# Mutating a minibinder against a bacterial phosphohistidine protein

The target is a bacterial protein designated Phosphohistidine.

Target sequence: MRTLYLVRHAKSSWTDSSLADHERPLNKRGQRDAPAMGQRLAGRKIKIDAIWSSTALRAVQTAELLAPPLKVSRKLIEQHERLYTSSIEDLFSEVTTCSDKIKALLVIGHNPVITDFADLLIDHHHAPEIIQIPTCGIVALEFQCSSWQQIKYNTAHLIFFDYPKKSSP

Starting binder: DDDDDDALAAAAMRELRRFLEHIALMLTPKAIVRFFRRLSRRYREAGEADDGDVARMERYALRYMKKRLSKADYREVRALLAER

Nothing here was measured: every structure and every effect on binding is a model's prediction.

## Step 1: R38N

Predicted binding after R38N is far worse than that of the incumbent, the best design so far. From binder helix 2, R38 forms salt bridges with target D116, D119 and E129 and hydrogen-bonds to the backbone of I130 and I131. With asparagine, the binder has no reliable placement. A short, neutral amide probably cannot span or compensate this acidic patch, and R38 stays.

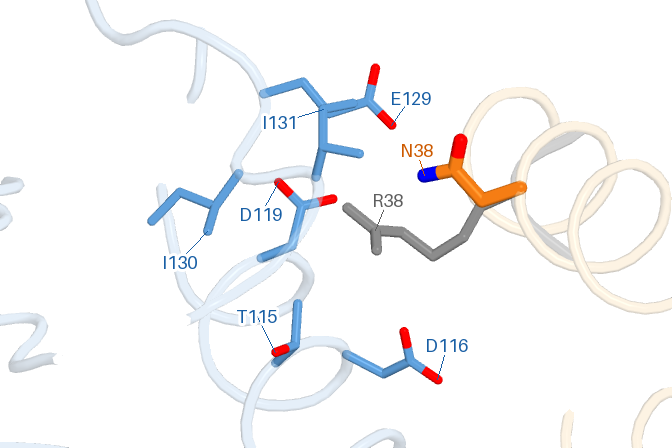
R38N overlaid on the earlier pose near target D116, D119 and E129, with the old side chain gray, the new one orange and target residues blue. These views use one predicted model apiece and draw its polar contacts as dashes; the text follows the consensus of the predictions, so the two can differ.

## Step 2: L27V

The modelled interface after L27V is more stable, and this becomes the incumbent. In the loop after binder helix 1, leucine lay against target Y153, whereas valine meets L120. Binder F19 also gains L120 and R18 pairs with target D90, while binder F35 loses L120 and R38 its hydrogen bond to target I131. The smaller side chain seems to let the hydrophobic contacts resettle.

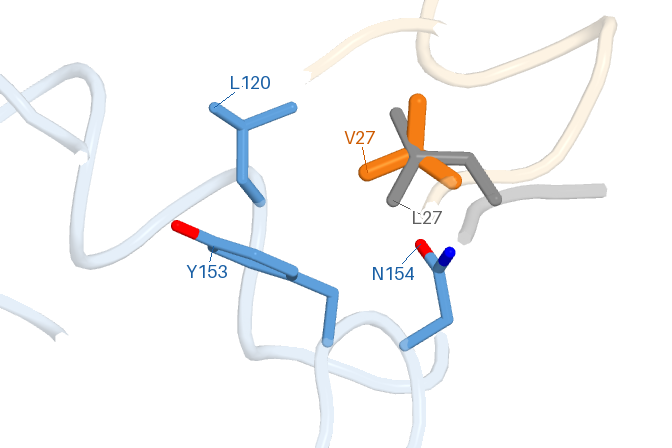
L27V with target L120, Y153 and N154.

## Step 3: A31G

The binder carrying A31G is predicted to outperform the incumbent, and replaces it. Alanine and glycine alike only graze target L120 from helix 2, but binder R34 now packs against target D119. Removing the methyl group may allow a closer approach, though the contacts at position 31 do not explain the gain.

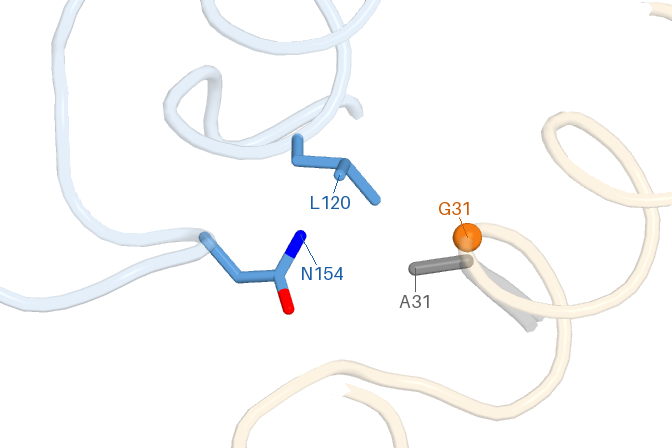
A31G with target L120 and N154.

## Step 4: I23F

With I23F, computed binding drops sharply. I23, in helix 1, sits against target I88 and Y153, and the phenylalanine variant finds no convincing pose. Both side chains are hydrophobic, so I suspect the ring is too bulky for the space. The mutation is discarded.

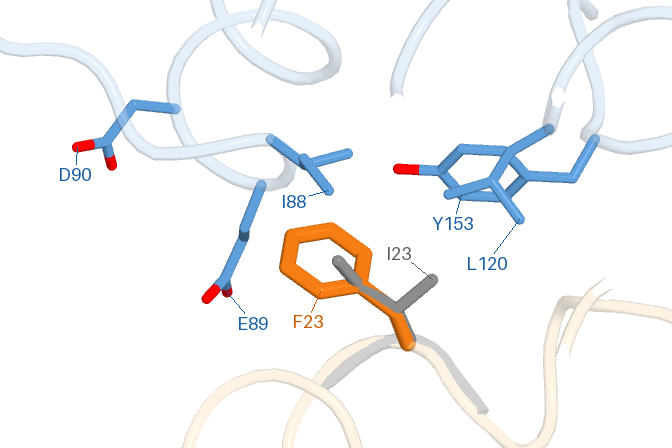
I23F overlaid on the earlier pose, with target I88, L120 and Y153.

## Step 5: I23T/T28P

Binding after I23T/T28P is predicted to be better than the incumbent's, and both are carried forward. Threonine, branched like isoleucine but smaller, keeps target Y153 and gives up I88. Proline rests on target N154 as the old threonine did, and may stiffen the binder's loop. Neither can be credited alone, but position 23 appears to accept a smaller residue more readily than a larger one.

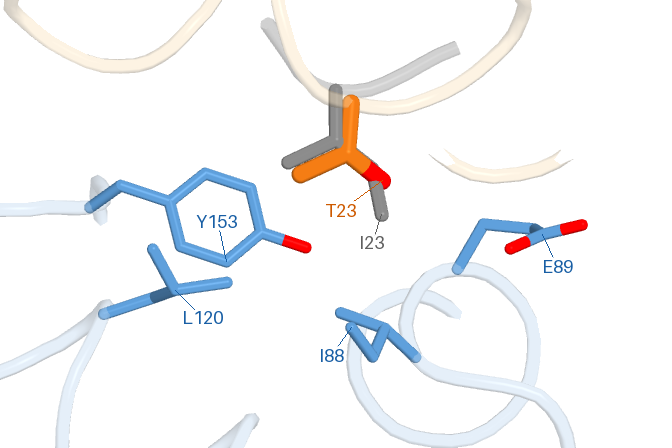
I23T with target I88, L120 and Y153.

## Step 6: M26L/K30E/R78K

After M26L/K30E/R78K the interface is more stable in the model, so all three are kept. Leucine takes over methionine's contact with target Y153 at the end of helix 1. Positions 30 (helix 2) and 78 (helix 4) make no lasting target contact before or after. Leucine's lower flexibility might help, but the contacts do not reveal the source of the improvement.

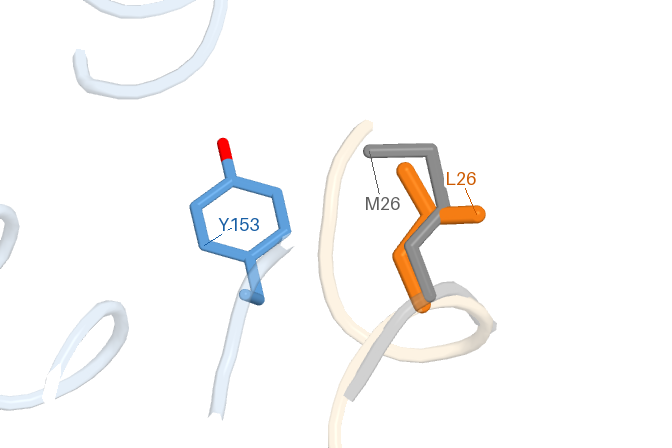
M26L beside target Y153.

## Step 7: R18M/P28K/R34Q

Carrying R18M/P28K/R34Q, the binder falls far short of the incumbent in predicted binding. Binder R18 lay against target S87 and E89, P28 against N154, and R34 made a salt bridge to D119 and a hydrogen bond to H124. The variant cannot be placed with confidence and is dropped. Removing arginines from an acidic surface is a likely cause, though the loop change is not excluded.

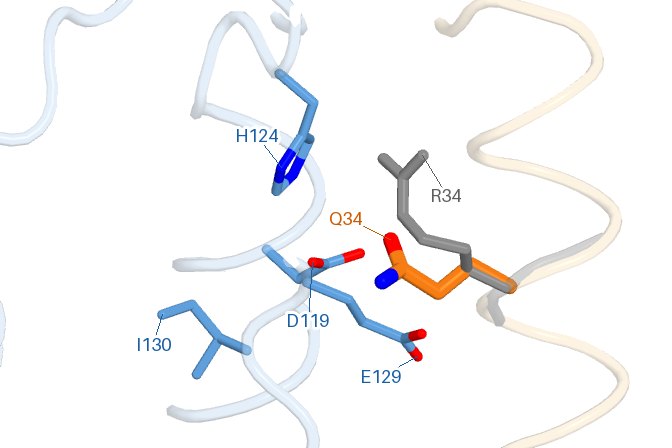
R34Q overlaid on the earlier pose, with target D119, H124 and E129.

## Step 8: R42I

R42I lowers modelled binding steeply and is rejected. Isoleucine still touches target P112 from helix 2, but the pose shifts. Binder R38 trades packing on target I131 for T115 and a hydrogen bond to the I130 backbone, and binder E15 leaves the like-charged target D116. Touching P112 is evidently not enough; arginine's reach and charge probably matter near D116, its salt-bridge partner in the starting design.

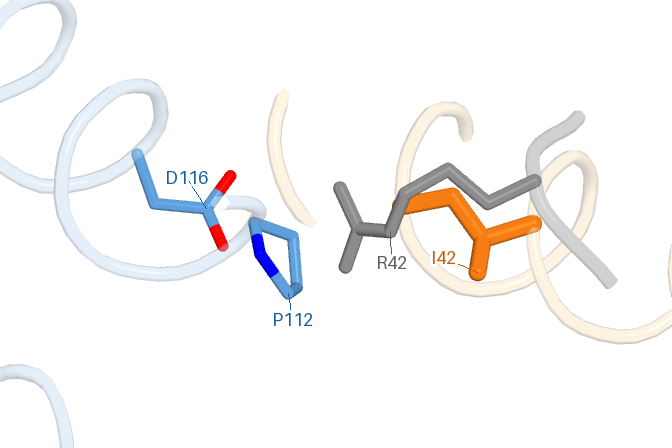
R42I with target P112 and D116.

## Step 9: L26Y/P28K/R41A

Predicted binding after L26Y/P28K/R41A is much worse than the incumbent's, so none is kept. Tyrosine retains target Y153, lysine retains N154 and adds a backbone hydrogen bond, and alanine loses the arginine's marginal touch on I131. The damage appears elsewhere: binder R34 stops packing on target H124, and R38 loses both its E129 salt bridge and I131. Any of the three could be unsettling helix 2.

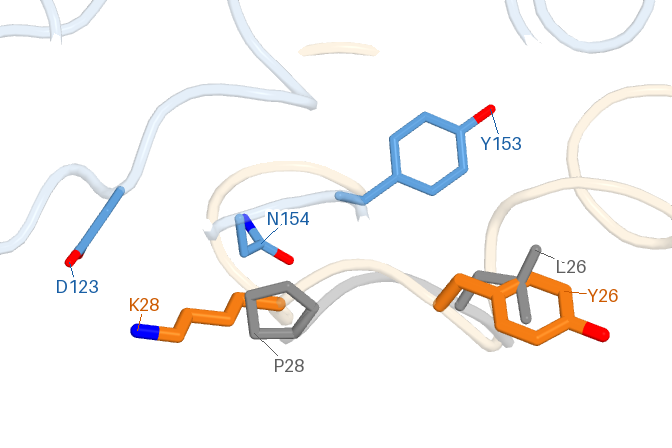
L26Y and P28K with target D123, Y153 and N154.

## Step 10: G31P/R38H/R42F

The computed interface after G31P/R38H/R42F is far less stable, and the incumbent stands. No dependable pose remains. Histidine is shorter than R38 and mostly neutral, ill suited to target D116, D119 and E129. Phenylalanine removes the charge beside target P112, and proline may distort helix 2 near target L120. Their shares cannot be separated.

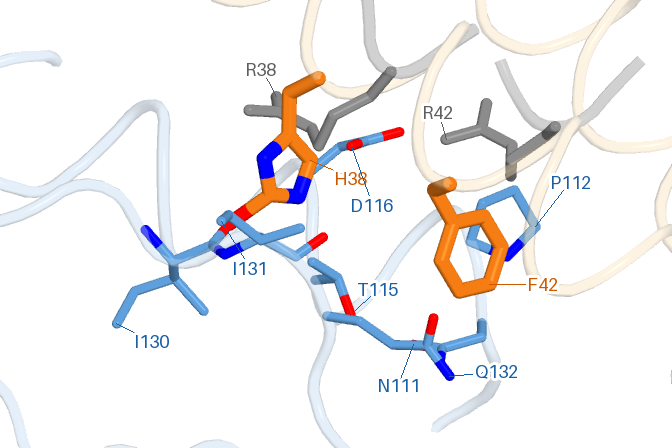
R38H and R42F with target P112, T115, D116 and I131.

## Step 11: R42Q

The R42Q binder is expected to underperform the incumbent and is set aside. Glutamine keeps target P112, and binder E15 again moves away from target D116. The penalty is milder than with isoleucine, perhaps because a flexible polar chain resembles arginine more closely, although it still lacks the charge.

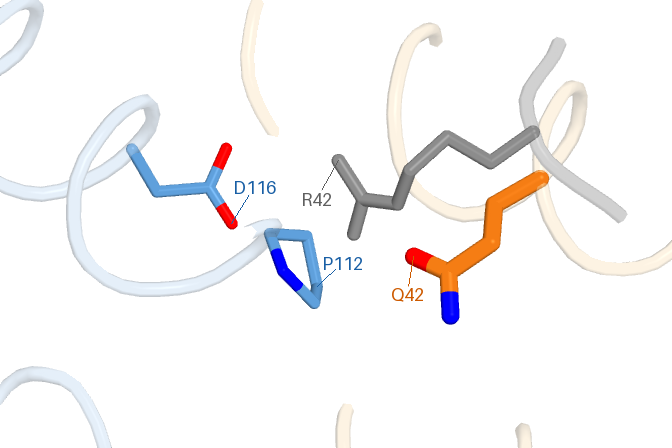
R42Q with target P112 and D116.

## Step 12: A11P/E15L/F35Y

With A11P/E15L/F35Y, predicted binding rises, giving a new incumbent. Leucine removes the repulsion between binder helix 1 and target D116, making no steady contact itself. Tyrosine keeps phenylalanine's packing on target I88 and D116, while binder loop position 11 stays clear of the target.

The pose shifts: binder R18 loses packing on target S87 and E89, but D5, in the binder's acidic tail, gains target H9 and a salt bridge with K11. Charge relief and a proline-steered tail are both plausible reasons, and neither is isolated.

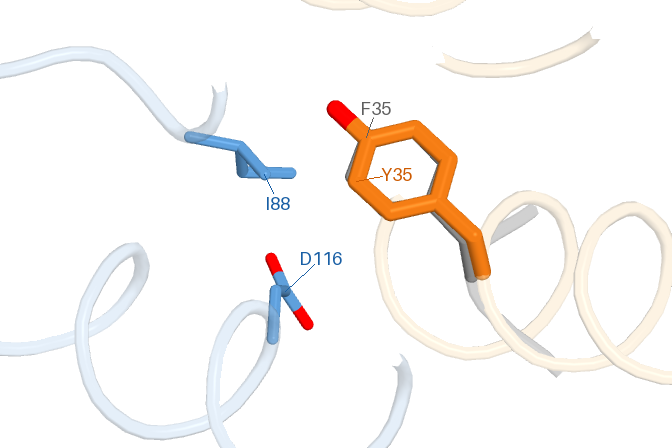
F35Y with target I88 and D116.

## Step 13: D5E/P28V/R34M

Binding after D5E/P28V/R34M is modelled as far worse than the incumbent's, and the set is discarded. Binder D5 fitted among target H9, K11, S12 and T135, with hydrogen bonds to S12 and R24. The variant has no trustworthy pose. Glutamate may be too long for that network, but valine also changes the loop at target N154, and methionine cannot replace R34's salt bridge to target D119.

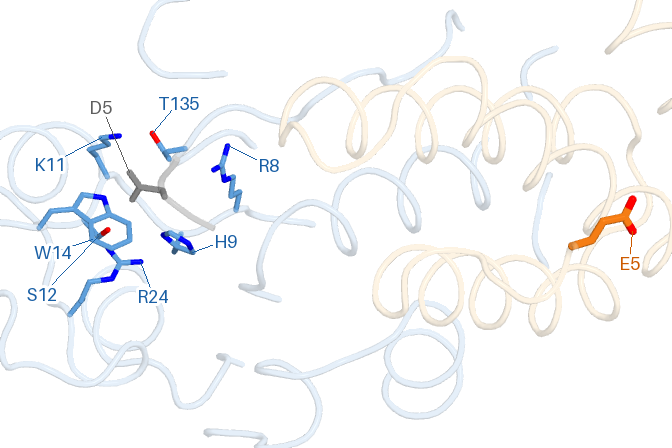
D5E overlaid on the earlier pose, with target H9, K11, S12 and R24.

## Step 14: D5E/L26F/Y35R

D5E/L26F/Y35R leaves the predicted interface much less stable and is not adopted. Again the binder cannot be positioned reliably. Besides lengthening D5, the set adds bulk facing target Y153 and puts a charge where a ring covered target I88. D5E recurs here, which makes it suspect without proving it responsible.

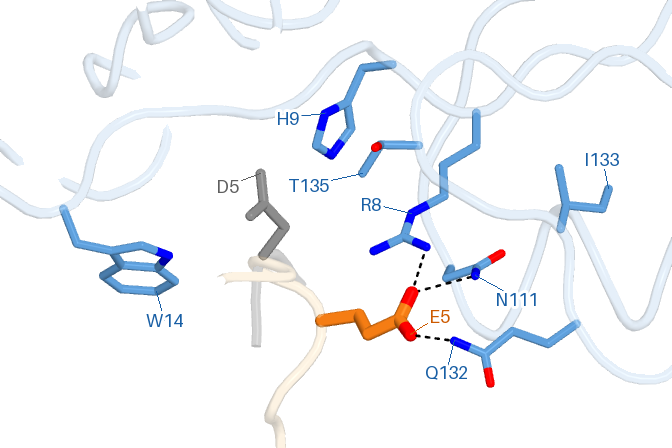
D5E with target R8, H9, W14 and T135.

## Step 15: R38E

The binder with R38E badly underperforms the incumbent in the prediction, so arginine stays. The mutation puts a carboxylate where R38 bridged target D116, D119 and E129, and no credible pose survives. Attraction presumably turns into repulsion, although asparagine suggests that losing the arginine is already enough.

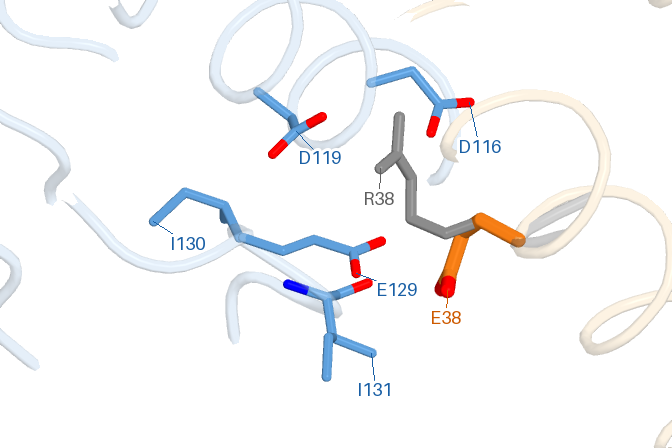
R38E overlaid on the earlier pose, with target D116, D119 and E129.

## Step 16: L26K/P28A/R38I

On introducing L26K/P28A/R38I, computed binding plunges, and the incumbent is retained. The model settles on no pose. Isoleucine cannot pair with the target's acidic patch, in line with the other substitutions of R38. That could suffice, so we learn little about lysine facing target Y153 or alanine facing N154.

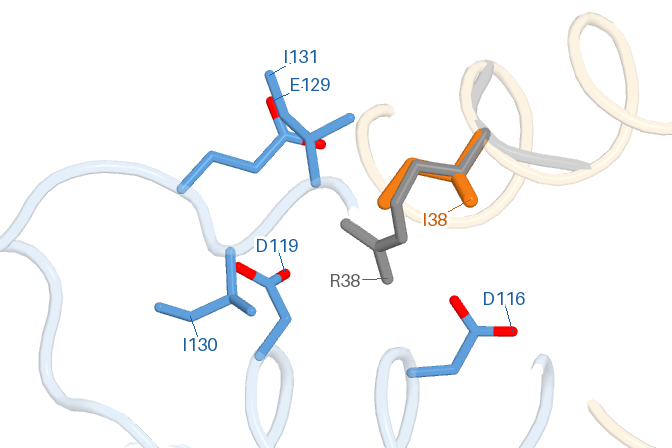
R38I overlaid on the earlier pose, with target D116, D119 and E129.

## Step 17: F19W/R42K

Predicted binding after F19W/R42K is far below the incumbent's, and both are rejected. Binder F19 packed on target L120 from helix 1, while R42 contacted P112 and formed a salt bridge with D116. The variant's placement is uncertain. Tryptophan may crowd L120, or lysine, despite its charge, may lack arginine's reach and hydrogen-bonding geometry.

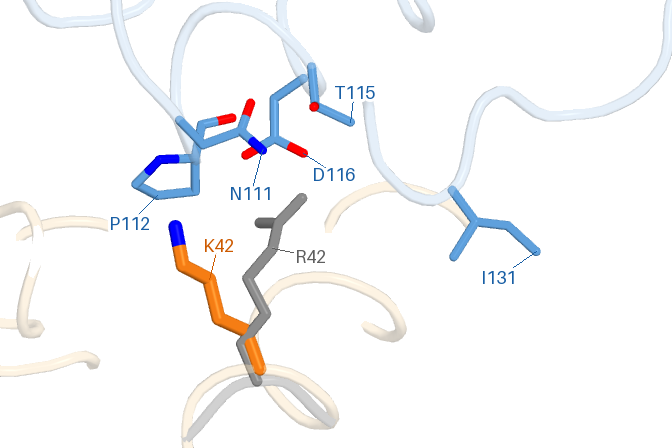
R42K overlaid on the earlier pose, with target P112, T115 and D116.

## What the target wants from a binder

The best design comes from step 12 and carries A11P/E15L/I23T/M26L/L27V/T28P/K30E/A31G/F35Y/R78K. Its interface is modelled with confidence, and it is predicted to bind far better than the start.

Final binder: DDDDDDALAAPAMRLLRRFLEHTALLVPPEGIVRYFRRLSRRYREAGEADDGDVARMERYALRYMKKRLSKADYREVKALLAER

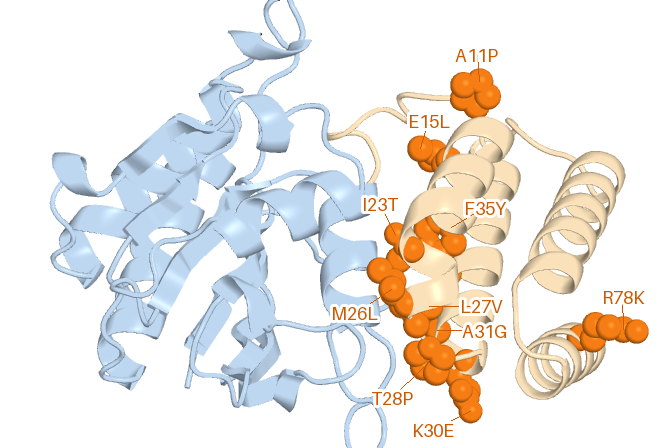
The whole final complex, target pale blue and binder pale orange, with side chains that differ from the start as orange spheres.

Above all, the predictions favor arginines facing the target's acidic surface. Binder R38 pairs with target D116, D119 and E129, and R42 with D116; single substitutions support both. Binder R34, at target D119 and H124, and R18, at S87 and E89, look useful but were changed only in combination.

Around target I88, L120, Y153 and N154, they favor closely fitting, uncharged residues: the binder's F19 and Y35 rings, compact T23, L26, V27 and P28, and glycine at 31.

The target's basic region appears to suit the binder's aspartate tail. Binder D2 pairs with target R29, D5 with K11, and D6 with R8 and R58, although no step tests these in isolation.

The predictions argue against neutralizing or reversing the charge at binder position 38, neutralizing 42, and putting phenylalanine at 23. More tentatively, they discourage an acid at 15, a longer side chain at 5, and larger rings at 19 or any ring at 26.